# Designing a minibinder for a bacterial peptidyl-prolyl cis-trans isomerase

The target is a bacterial peptidyl-prolyl cis-trans isomerase.

Target sequence: MLKTITAAAVLLFASQAVAADLKIEDLEVGTGATATPGSTVTVDYTGWLEDGTKFDSSLDRNDPFTFQLGAGRVIKGWDQGIEGMKEGGVRKLTIPPEMAYGNRAVGGGLIPANSTLIFEVELHDVDK

Starting binder sequence: METIEFGDYSIEVEVDEDNKVELDYYENGEFIGGLPRNIVRVEDGEIVYSGSHVHILPIPFDDFEKLVERKREELLEILKRRLR

Modelled complex:
């Protein structure tokens, strides 16, 4: 008498990458030069957590920031989100953690691990 | 451009025509981020870090600071030769 062997079915679930998308909202469309990768740009910005906590602003210091766009000088959400802005423009960027600081806390916990960051960025100057 | 190597990491040091310092960081040959202009300076023979704009840097500022501190003397030597 042969015993029936019941094989347990192992369900293999394909790993699903849950990609949060960079959200870009033009609050004001500028009229000047267009920011492209390799451009040196000067911006003012304010950054918040999703709960509305402000963590930084160049306006509070009266200290606009100048950097080379697309060169890895800023978080990925900025390099991608500022591209295509024109001088005089203002964008709201909603940046998922994987395009910001991921699972790392920053500033002694000012920006918690796995934070989505919200920025308003005003583009003052594009210098090629 | 000069390069500082230490284990699996390297720092590429650039001083531009405006006498501004940029540092590019590599791990196992892969670019992992860079400090923009004006974050690192030399004042009175010492490396000084700006506290401005640190919440938009591509790697947490504390991590950049640790990498620079590992090679502080070598970085200072390069910068003293390159800065006016």
């Amino acid at each position: 008498m042969l015993k029936t062997i019941t094989a347990a079915a192992v369900l293999l679930f394909a790993s699903q990458a849950v990609a949060a998308d960079l959200k870009i909202e033009d609050l004001e469309v500028g009229t000047g030069a267009t920011a492209t990768p390799g451009s040196t740009v000067t911006v003012d910005y304010t950054g918040w957590l999703e709960d509305g906590t402000k963590f930084d602003s160049s306006l509070d210091r009266n200290d606009p920031f100048t950097f080379q766009l697309g060169a890895g000088r800023v978080i990925k959400g900025w390099d991608q989100g500022i591209e295509g802005m024109k001088e005089g423009g203002v964008r709201k960027l909603t940046i998922p953690p994987e395009m910001a600081y991921g699972n790392r806390a920053v500033g002694g916990g000012l920006i918690p691990a796995n934070s989505t960051l919200i920025f308003e960025v005003e583009l003052h100057d594009v210098d090629k | 451009m000069e390069t500082i190597e230490f284990g699996d990491y390297s720092i590429e040091v650039e001083v531009d025509e405006d006498n501004k310092v940029e540092l590019d960081y590599y791990e196992n040959g892969e670019f992992i981020g860079g400090l923009p202009r004006n974050i690192v300076r030399v004042e009175d023979g010492e490396i000084v870090y700006s506290g401005s704009h640190v919440h938009i840097l591509p790697i947490p500022f504390d991590d950049f600071e640790k990498l620079v501190e590992r090679k502080r003397e070598e970085l200072l030597e390069i910068l003293k030769r390159r800065l006016r």

Every structure and binding outcome here is computed, and none has been measured.

## 1. Position 33

Problem: What does swapping G to E at position 33, in the binder's fourth strand, do?

Solution: Computed binding goes down, so the starting design remains the parent. Binder G33 only grazes target G72, and the variant cannot be placed reliably on the target. There may be too little room for a charged side chain.

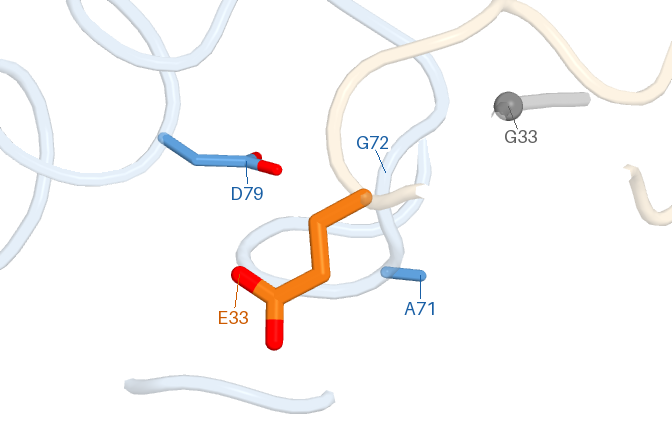
G to E at position 33, overlaid on the parent's pose, with the old residue gray, the new one orange, and target A71, G72 and D79 blue. Only one of the repeated predictions is pictured each time, with dashes for its possible hydrogen bonds; the discussion ignores those that don't recur across predictions.

## 2. Position 56

Problem: How does I to Y at position 56, in a binder loop, fare?

Solution: It is a predicted loss. Binder I56 nestles against target F65, W78 and F119, while its backbone hydrogen-bonds to target I75 and Y101. With tyrosine, no dependable binding arrangement emerges, suggesting that its larger, polar-tipped ring fits this aromatic pocket poorly.

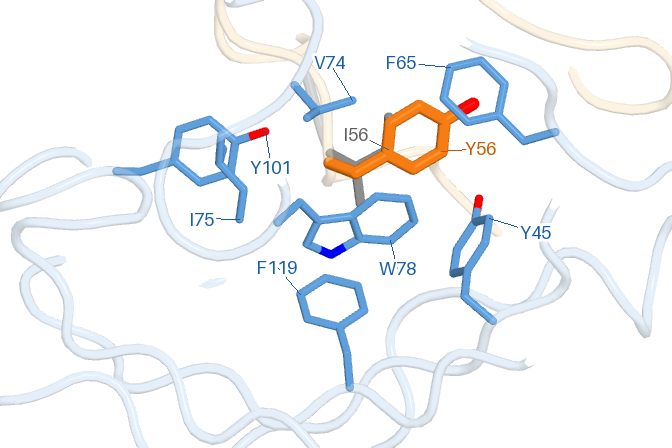
I to Y at position 56, with target F65, W78 and F119.

## 3. Positions 52 and 62

Problem: What follows from S to A at loop position 52 together with D to E at position 62, in the binder's first helix?

Solution: Computed binding goes up, and this variant becomes the parent. Binder A52 rests against target R61, as serine did. Binder D62 had no lasting contact, whereas the longer E62 just reaches target V106 and G107. Neither swap can be credited separately.

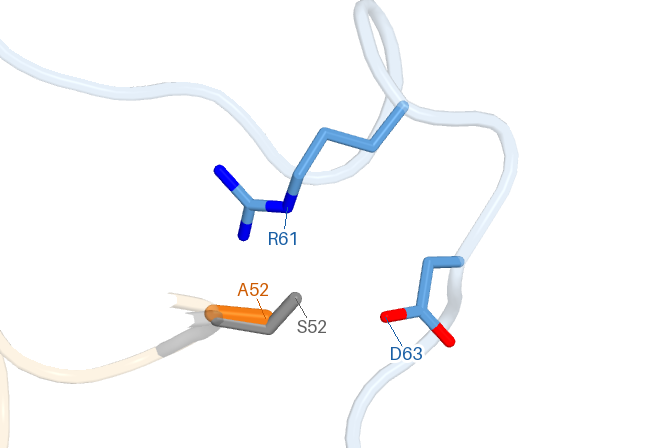
S to A at position 52, with target R61 and D63.

## 4. Position 51

Problem: What happens with G to K at position 51, in a binder loop?

Solution: The swap is predicted to be advantageous and is carried forward. Neither residue holds a contact with the target. Elsewhere, binder F31 now lies against target R73, and binder G34 loses its backbone hydrogen bond to target G72. The benefit may be indirect, perhaps through a less flexible loop.

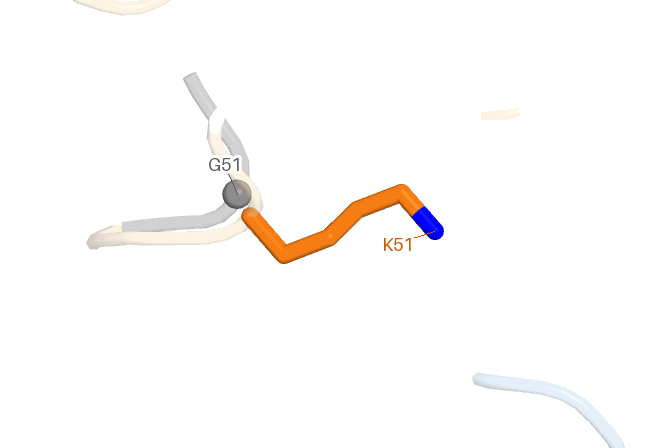
G to K at position 51, with no target residue near enough to show.

## 5. Position 31

Problem: How does the binder respond to F to D at position 31, in its fourth strand?

Solution: The result is a large predicted loss. Binder F31 leans on target R73, but D31 makes no lasting contact. An aromatic face can lie along an arginine, whereas the short aspartate, despite its complementary charge, probably cannot reach it from here.

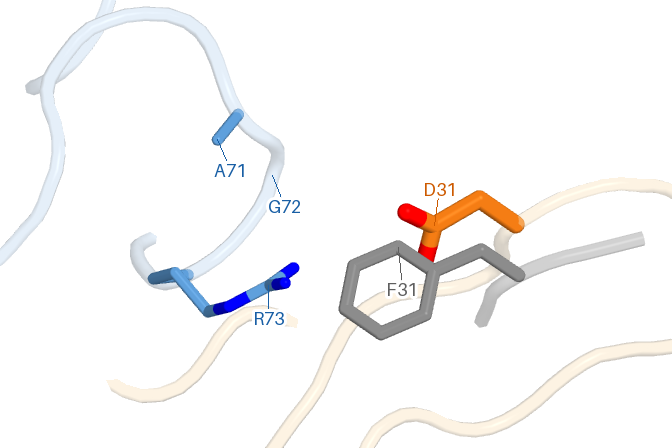
F to D at position 31, with target A71, G72 and R73.

## 6. Positions 24 and 54

Problem: What about D to E at position 24, in the binder's third strand, plus V to E at loop position 54?

Solution: The pair is predicted to be tolerated, with no clear gain, so the parent stays. Binder E24 keeps the salt bridge to target R73. Binder V54 only brushed target Y101, while E54 hydrogen-bonds to it through the backbone. Other contacts come and go and may balance out: binder P36, for example, replaces F31 against target R73.

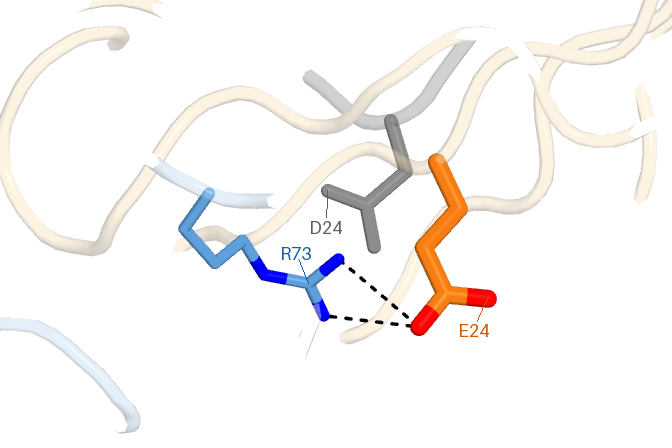
D to E at position 24, with target R73.

## 7. Position 22

Problem: What is the effect of E to S at position 22, also in the third strand?

Solution: Computed binding is essentially unchanged, and the swap is not kept. Binder E22 forms a salt bridge with target R73 in the starting design but only skims it in the parent. Serine drops that faint contact, apparently at little cost.

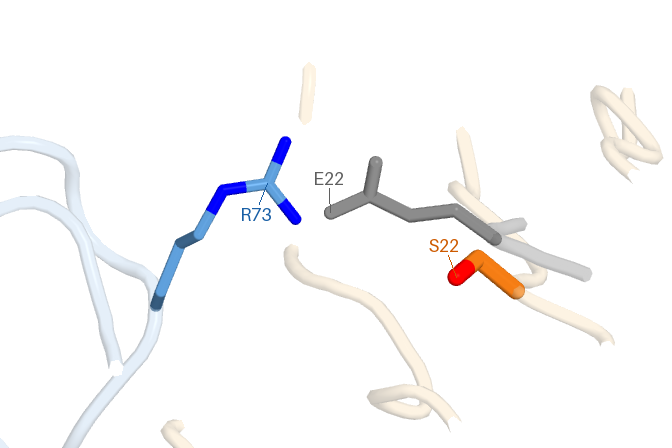
E to S at position 22, with target R73.

## 8. Positions 24 and 63

Problem: What comes of swapping D to N at both strand position 24 and helix position 63 of the binder?

Solution: Computed binding goes down sharply. Binder D24's salt bridge to target R73 becomes a hydrogen bond, and binder D63's salt bridge to target R104 fades to a glancing touch. Asparagine is similar in size but neutral, so lost charge is the likely cause, though each site's share is unknown.

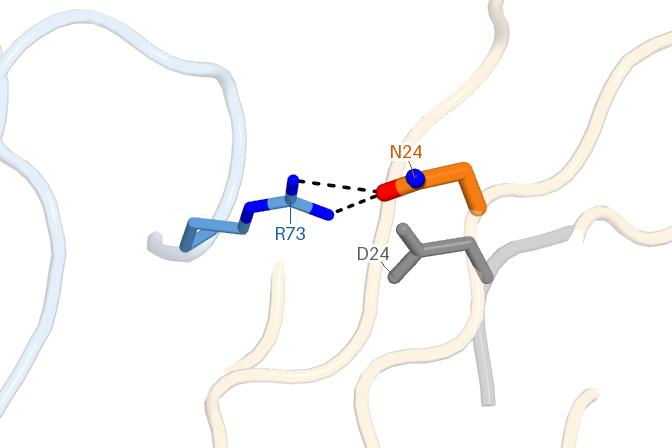
D to N at position 24, with target R73.

## 9. Positions 56 and 58

Problem: How do I to L at position 56 and P to G at position 58 play out in the binder's loop?

Solution: Together they are predicted to be very damaging. Binder L56 keeps its backbone hydrogen bonds but trades target F119 for Y45. Binder G58 gives up proline's packing against target G72, R73 and V74 for a backbone hydrogen bond to R73. Either change in fit could be responsible.

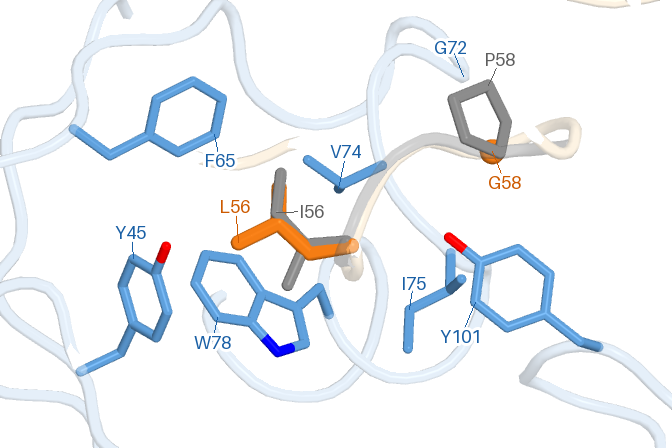
I to L at position 56 and P to G at position 58, with target Y45, F65, G72, V74 and W78.

## 10. Positions 31 and 53

Problem: Where do F to Y at strand position 31 and H to K at loop position 53 lead?

Solution: They bring a large predicted loss. Binder H53 hydrogen-bonds to target Y45, R61 and D63 and sits against target F65, while K53 offers just a backbone hydrogen bond to R61. Binder Y31 touches target G72 and hydrogen-bonds to R73 instead of lying against it. Losing the histidine network is a plausible cause, but it is not isolated.

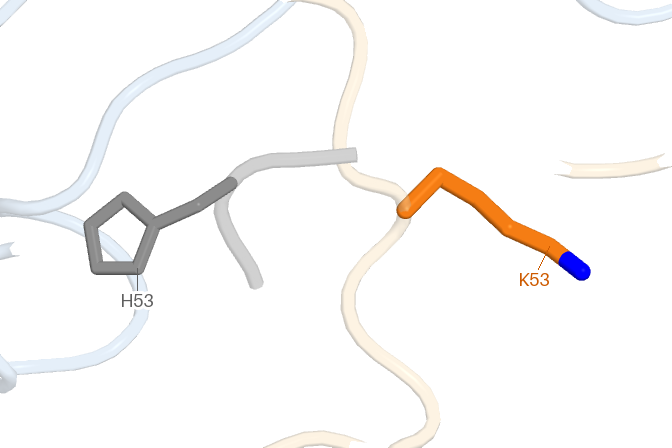
H to K at position 53, with the parent overlaid on the variant's pose and no target residue near enough to show.

## 11. Position 55

Problem: What does H to V at binder loop position 55 do?

Solution: Computed binding goes down. Binder H55 contacts target F55, L110 and I111, while valine exchanges L110 for target D56. The smaller side chain may cover this hydrophobic patch less well, although contacts also shift elsewhere, with binder F31 leaving target R73.

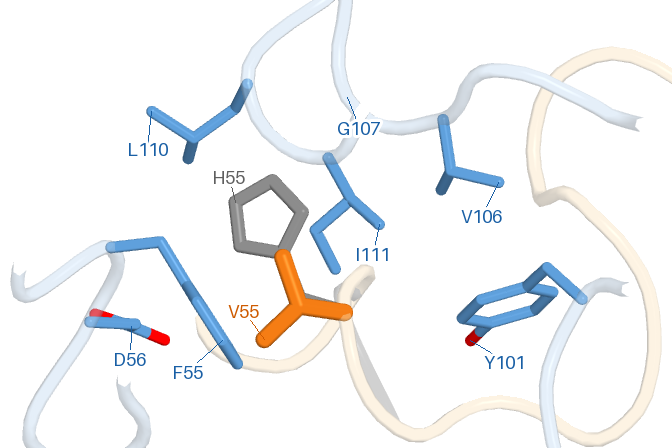
H to V at position 55, with target F55, D56, L110 and I111.

## 12. Position 58

Problem: How does P to G at loop position 58 fare alone?

Solution: It is predicted to be severely damaging. Packing against target G72, R73 and V74 again gives way to a backbone hydrogen bond, and binder F31 loses target R73. Proline probably supplies both a snug surface and loop rigidity. This swap alone could account for variant 9, leaving the effect of leucine unresolved.

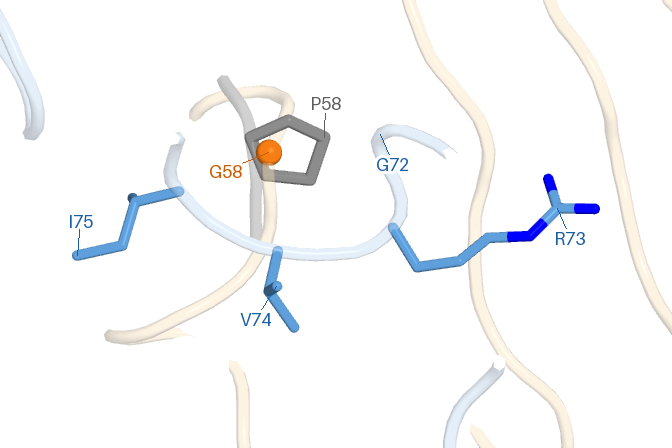
P to G at position 58, with target G72, R73, V74 and I75.

## 13. Position 59

Problem: What happens with I to K at binder loop position 59?

Solution: This is a predicted gain, and the variant becomes the parent. Both residues merely brush target Y101, so the contacts do not explain the improvement.

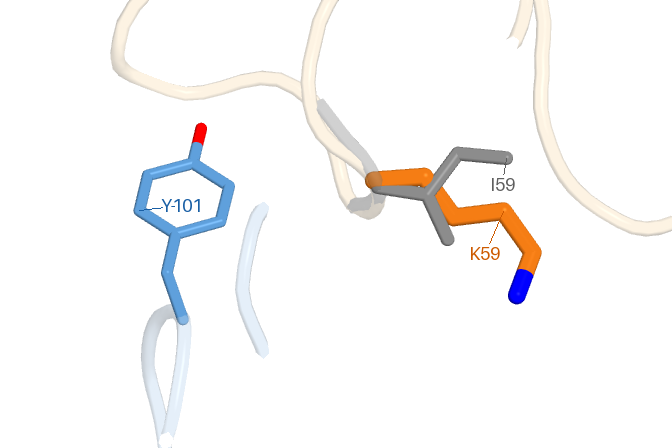
I to K at position 59, with target Y101.

## 14. Positions 7 and 55

Problem: What results from G to E at position 7 with H to V at position 55, both in binder loops?

Solution: The combination is predicted to be damaging. Position 7 has no stable target contact before or after. Binder V55 keeps target F55 and I111 and adds D56. The outcome echoes variant 11, but this parent has no L110 contact to lose, so histidine's flat shape or polarity may be what matters.

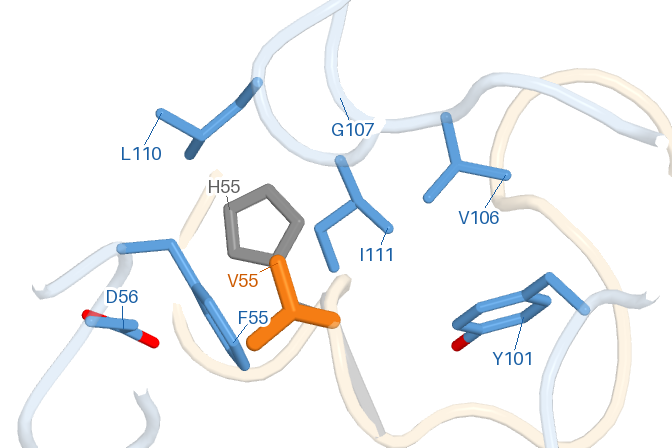
H to V at position 55, with target F55, D56, Y101 and I111.

## 15. Position 24

Problem: How does D to Q at position 24, in the third strand, turn out?

Solution: Computed binding goes down steeply. Binder D24's salt bridge to target R73 dwindles to a marginal contact. Similarly sized glutamate keeps that bridge in the tolerated variant 6, which points to negative charge as the important feature.

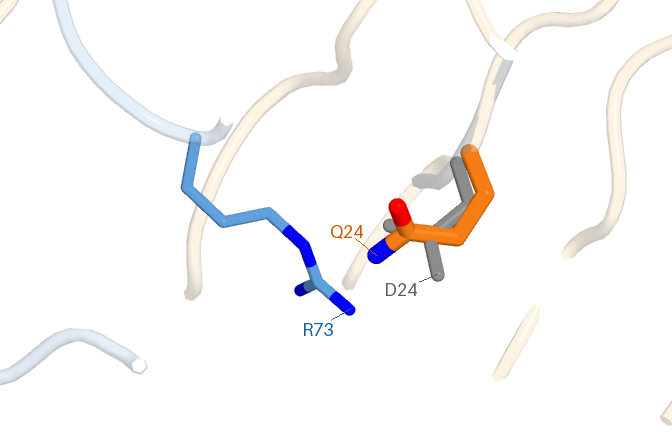
D to Q at position 24, with target R73.

## 16. Positions 31 and 57

Problem: What do F to H at strand position 31 and L to M at loop position 57 do together?

Solution: A large predicted loss follows. Binder H31 loses phenylalanine's contact with target R73. Binder M57 keeps its backbone hydrogen bond to target Y101, but neighboring I56 loses its own. The more polar ring, a shifted loop or both could be to blame.

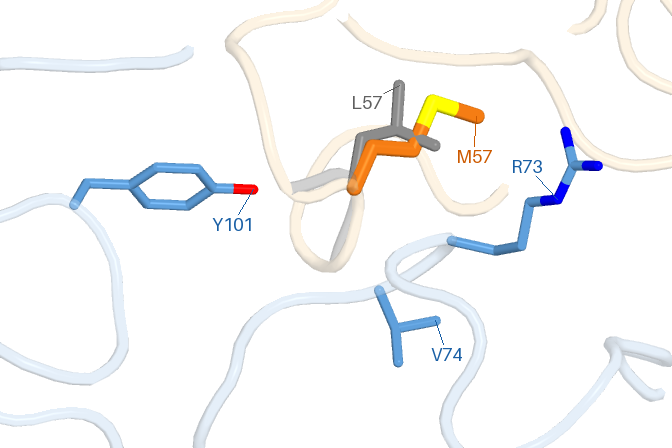
L to M at position 57, with target R73, V74 and Y101.

## 17. Position 58

Problem: What about P to L at binder loop position 58?

Solution: The swap is predicted to be highly damaging. Proline fits against target G72, R73 and V74, whereas the leucine variant has no trustworthy placement. Alongside the glycine result, this suggests that proline's compact ring and backbone constraint matter beyond simple hydrophobicity.

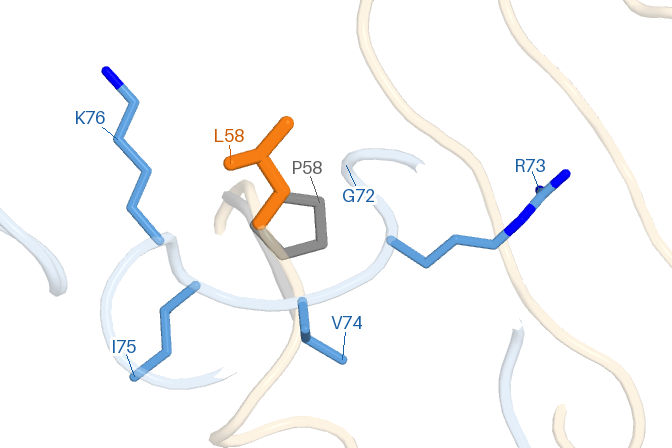
P to L at position 58, with target G72, R73, V74, I75 and K76.

## 18. Positions 55 and 57

Problem: How does the binder's loop take H to K at position 55 with L to D at position 57?

Solution: Computed binding goes far down. In the parent, binder H55 meets target F55 and I111, and both positions hydrogen-bond through their backbones to target Y101. The variant's placement is too uncertain to assign contacts. New charges beside a hydrophobic patch may be costly, but the swaps cannot be separated.

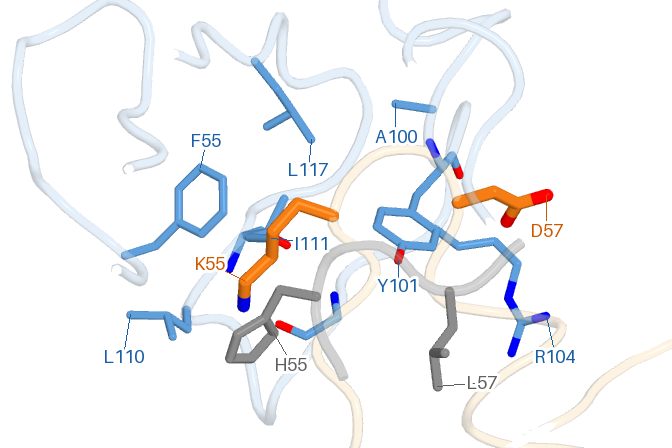
H to K at position 55 and L to D at position 57, overlaid on the parent's pose, with target F55, Y101, R104 and I111.

## The resulting design

The best design is variant 13: METIEFGDYSIEVEVDEDNKVELDYYENGEFIGGLPRNIVRVEDGEIVYSKAHVHILPKPFEDFEKLVERKREELLEILKRRLR

It carries G to K at position 51, S to A at position 52, I to K at position 59 and D to E at position 62. Together they give a large predicted gain over the start, with a confidently modelled interface.

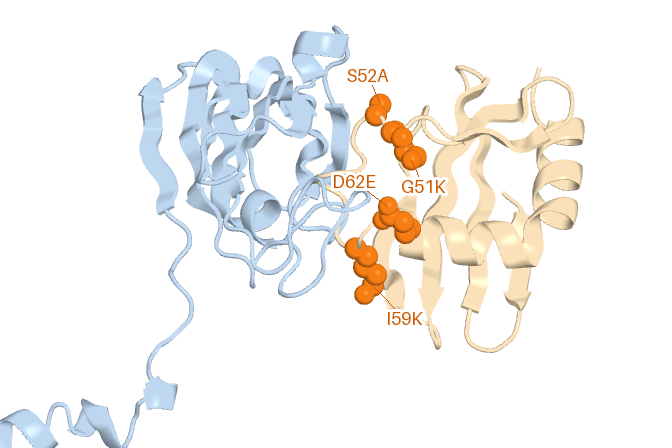
The whole final complex, with the target pale blue, the binder pale orange and side chains that differ from the start as orange spheres.

## What this target wants from a binder

The predictions favor a closely fitted binder loop. It places isoleucine at 56 against target F65, W78 and F119, and proline at 58 against target G72, R73 and V74. Histidine is preferred to valine at 55, beside target F55 and I111. Histidine at 53 hydrogen-bonds to target Y45, R61 and D63, though its value is inferred from a paired swap.

Around that loop, the predictions favor an acid at binder position 24 and phenylalanine at 31, both engaging target R73. An acid at binder position 63, facing target R104, probably helps too.

They disfavor neutralizing binder position 24, placing aspartate at 31 or tyrosine at 56, and replacing the proline at 58. The predicted gains come from positions with little or no direct contact, while the central side chains stay as they are.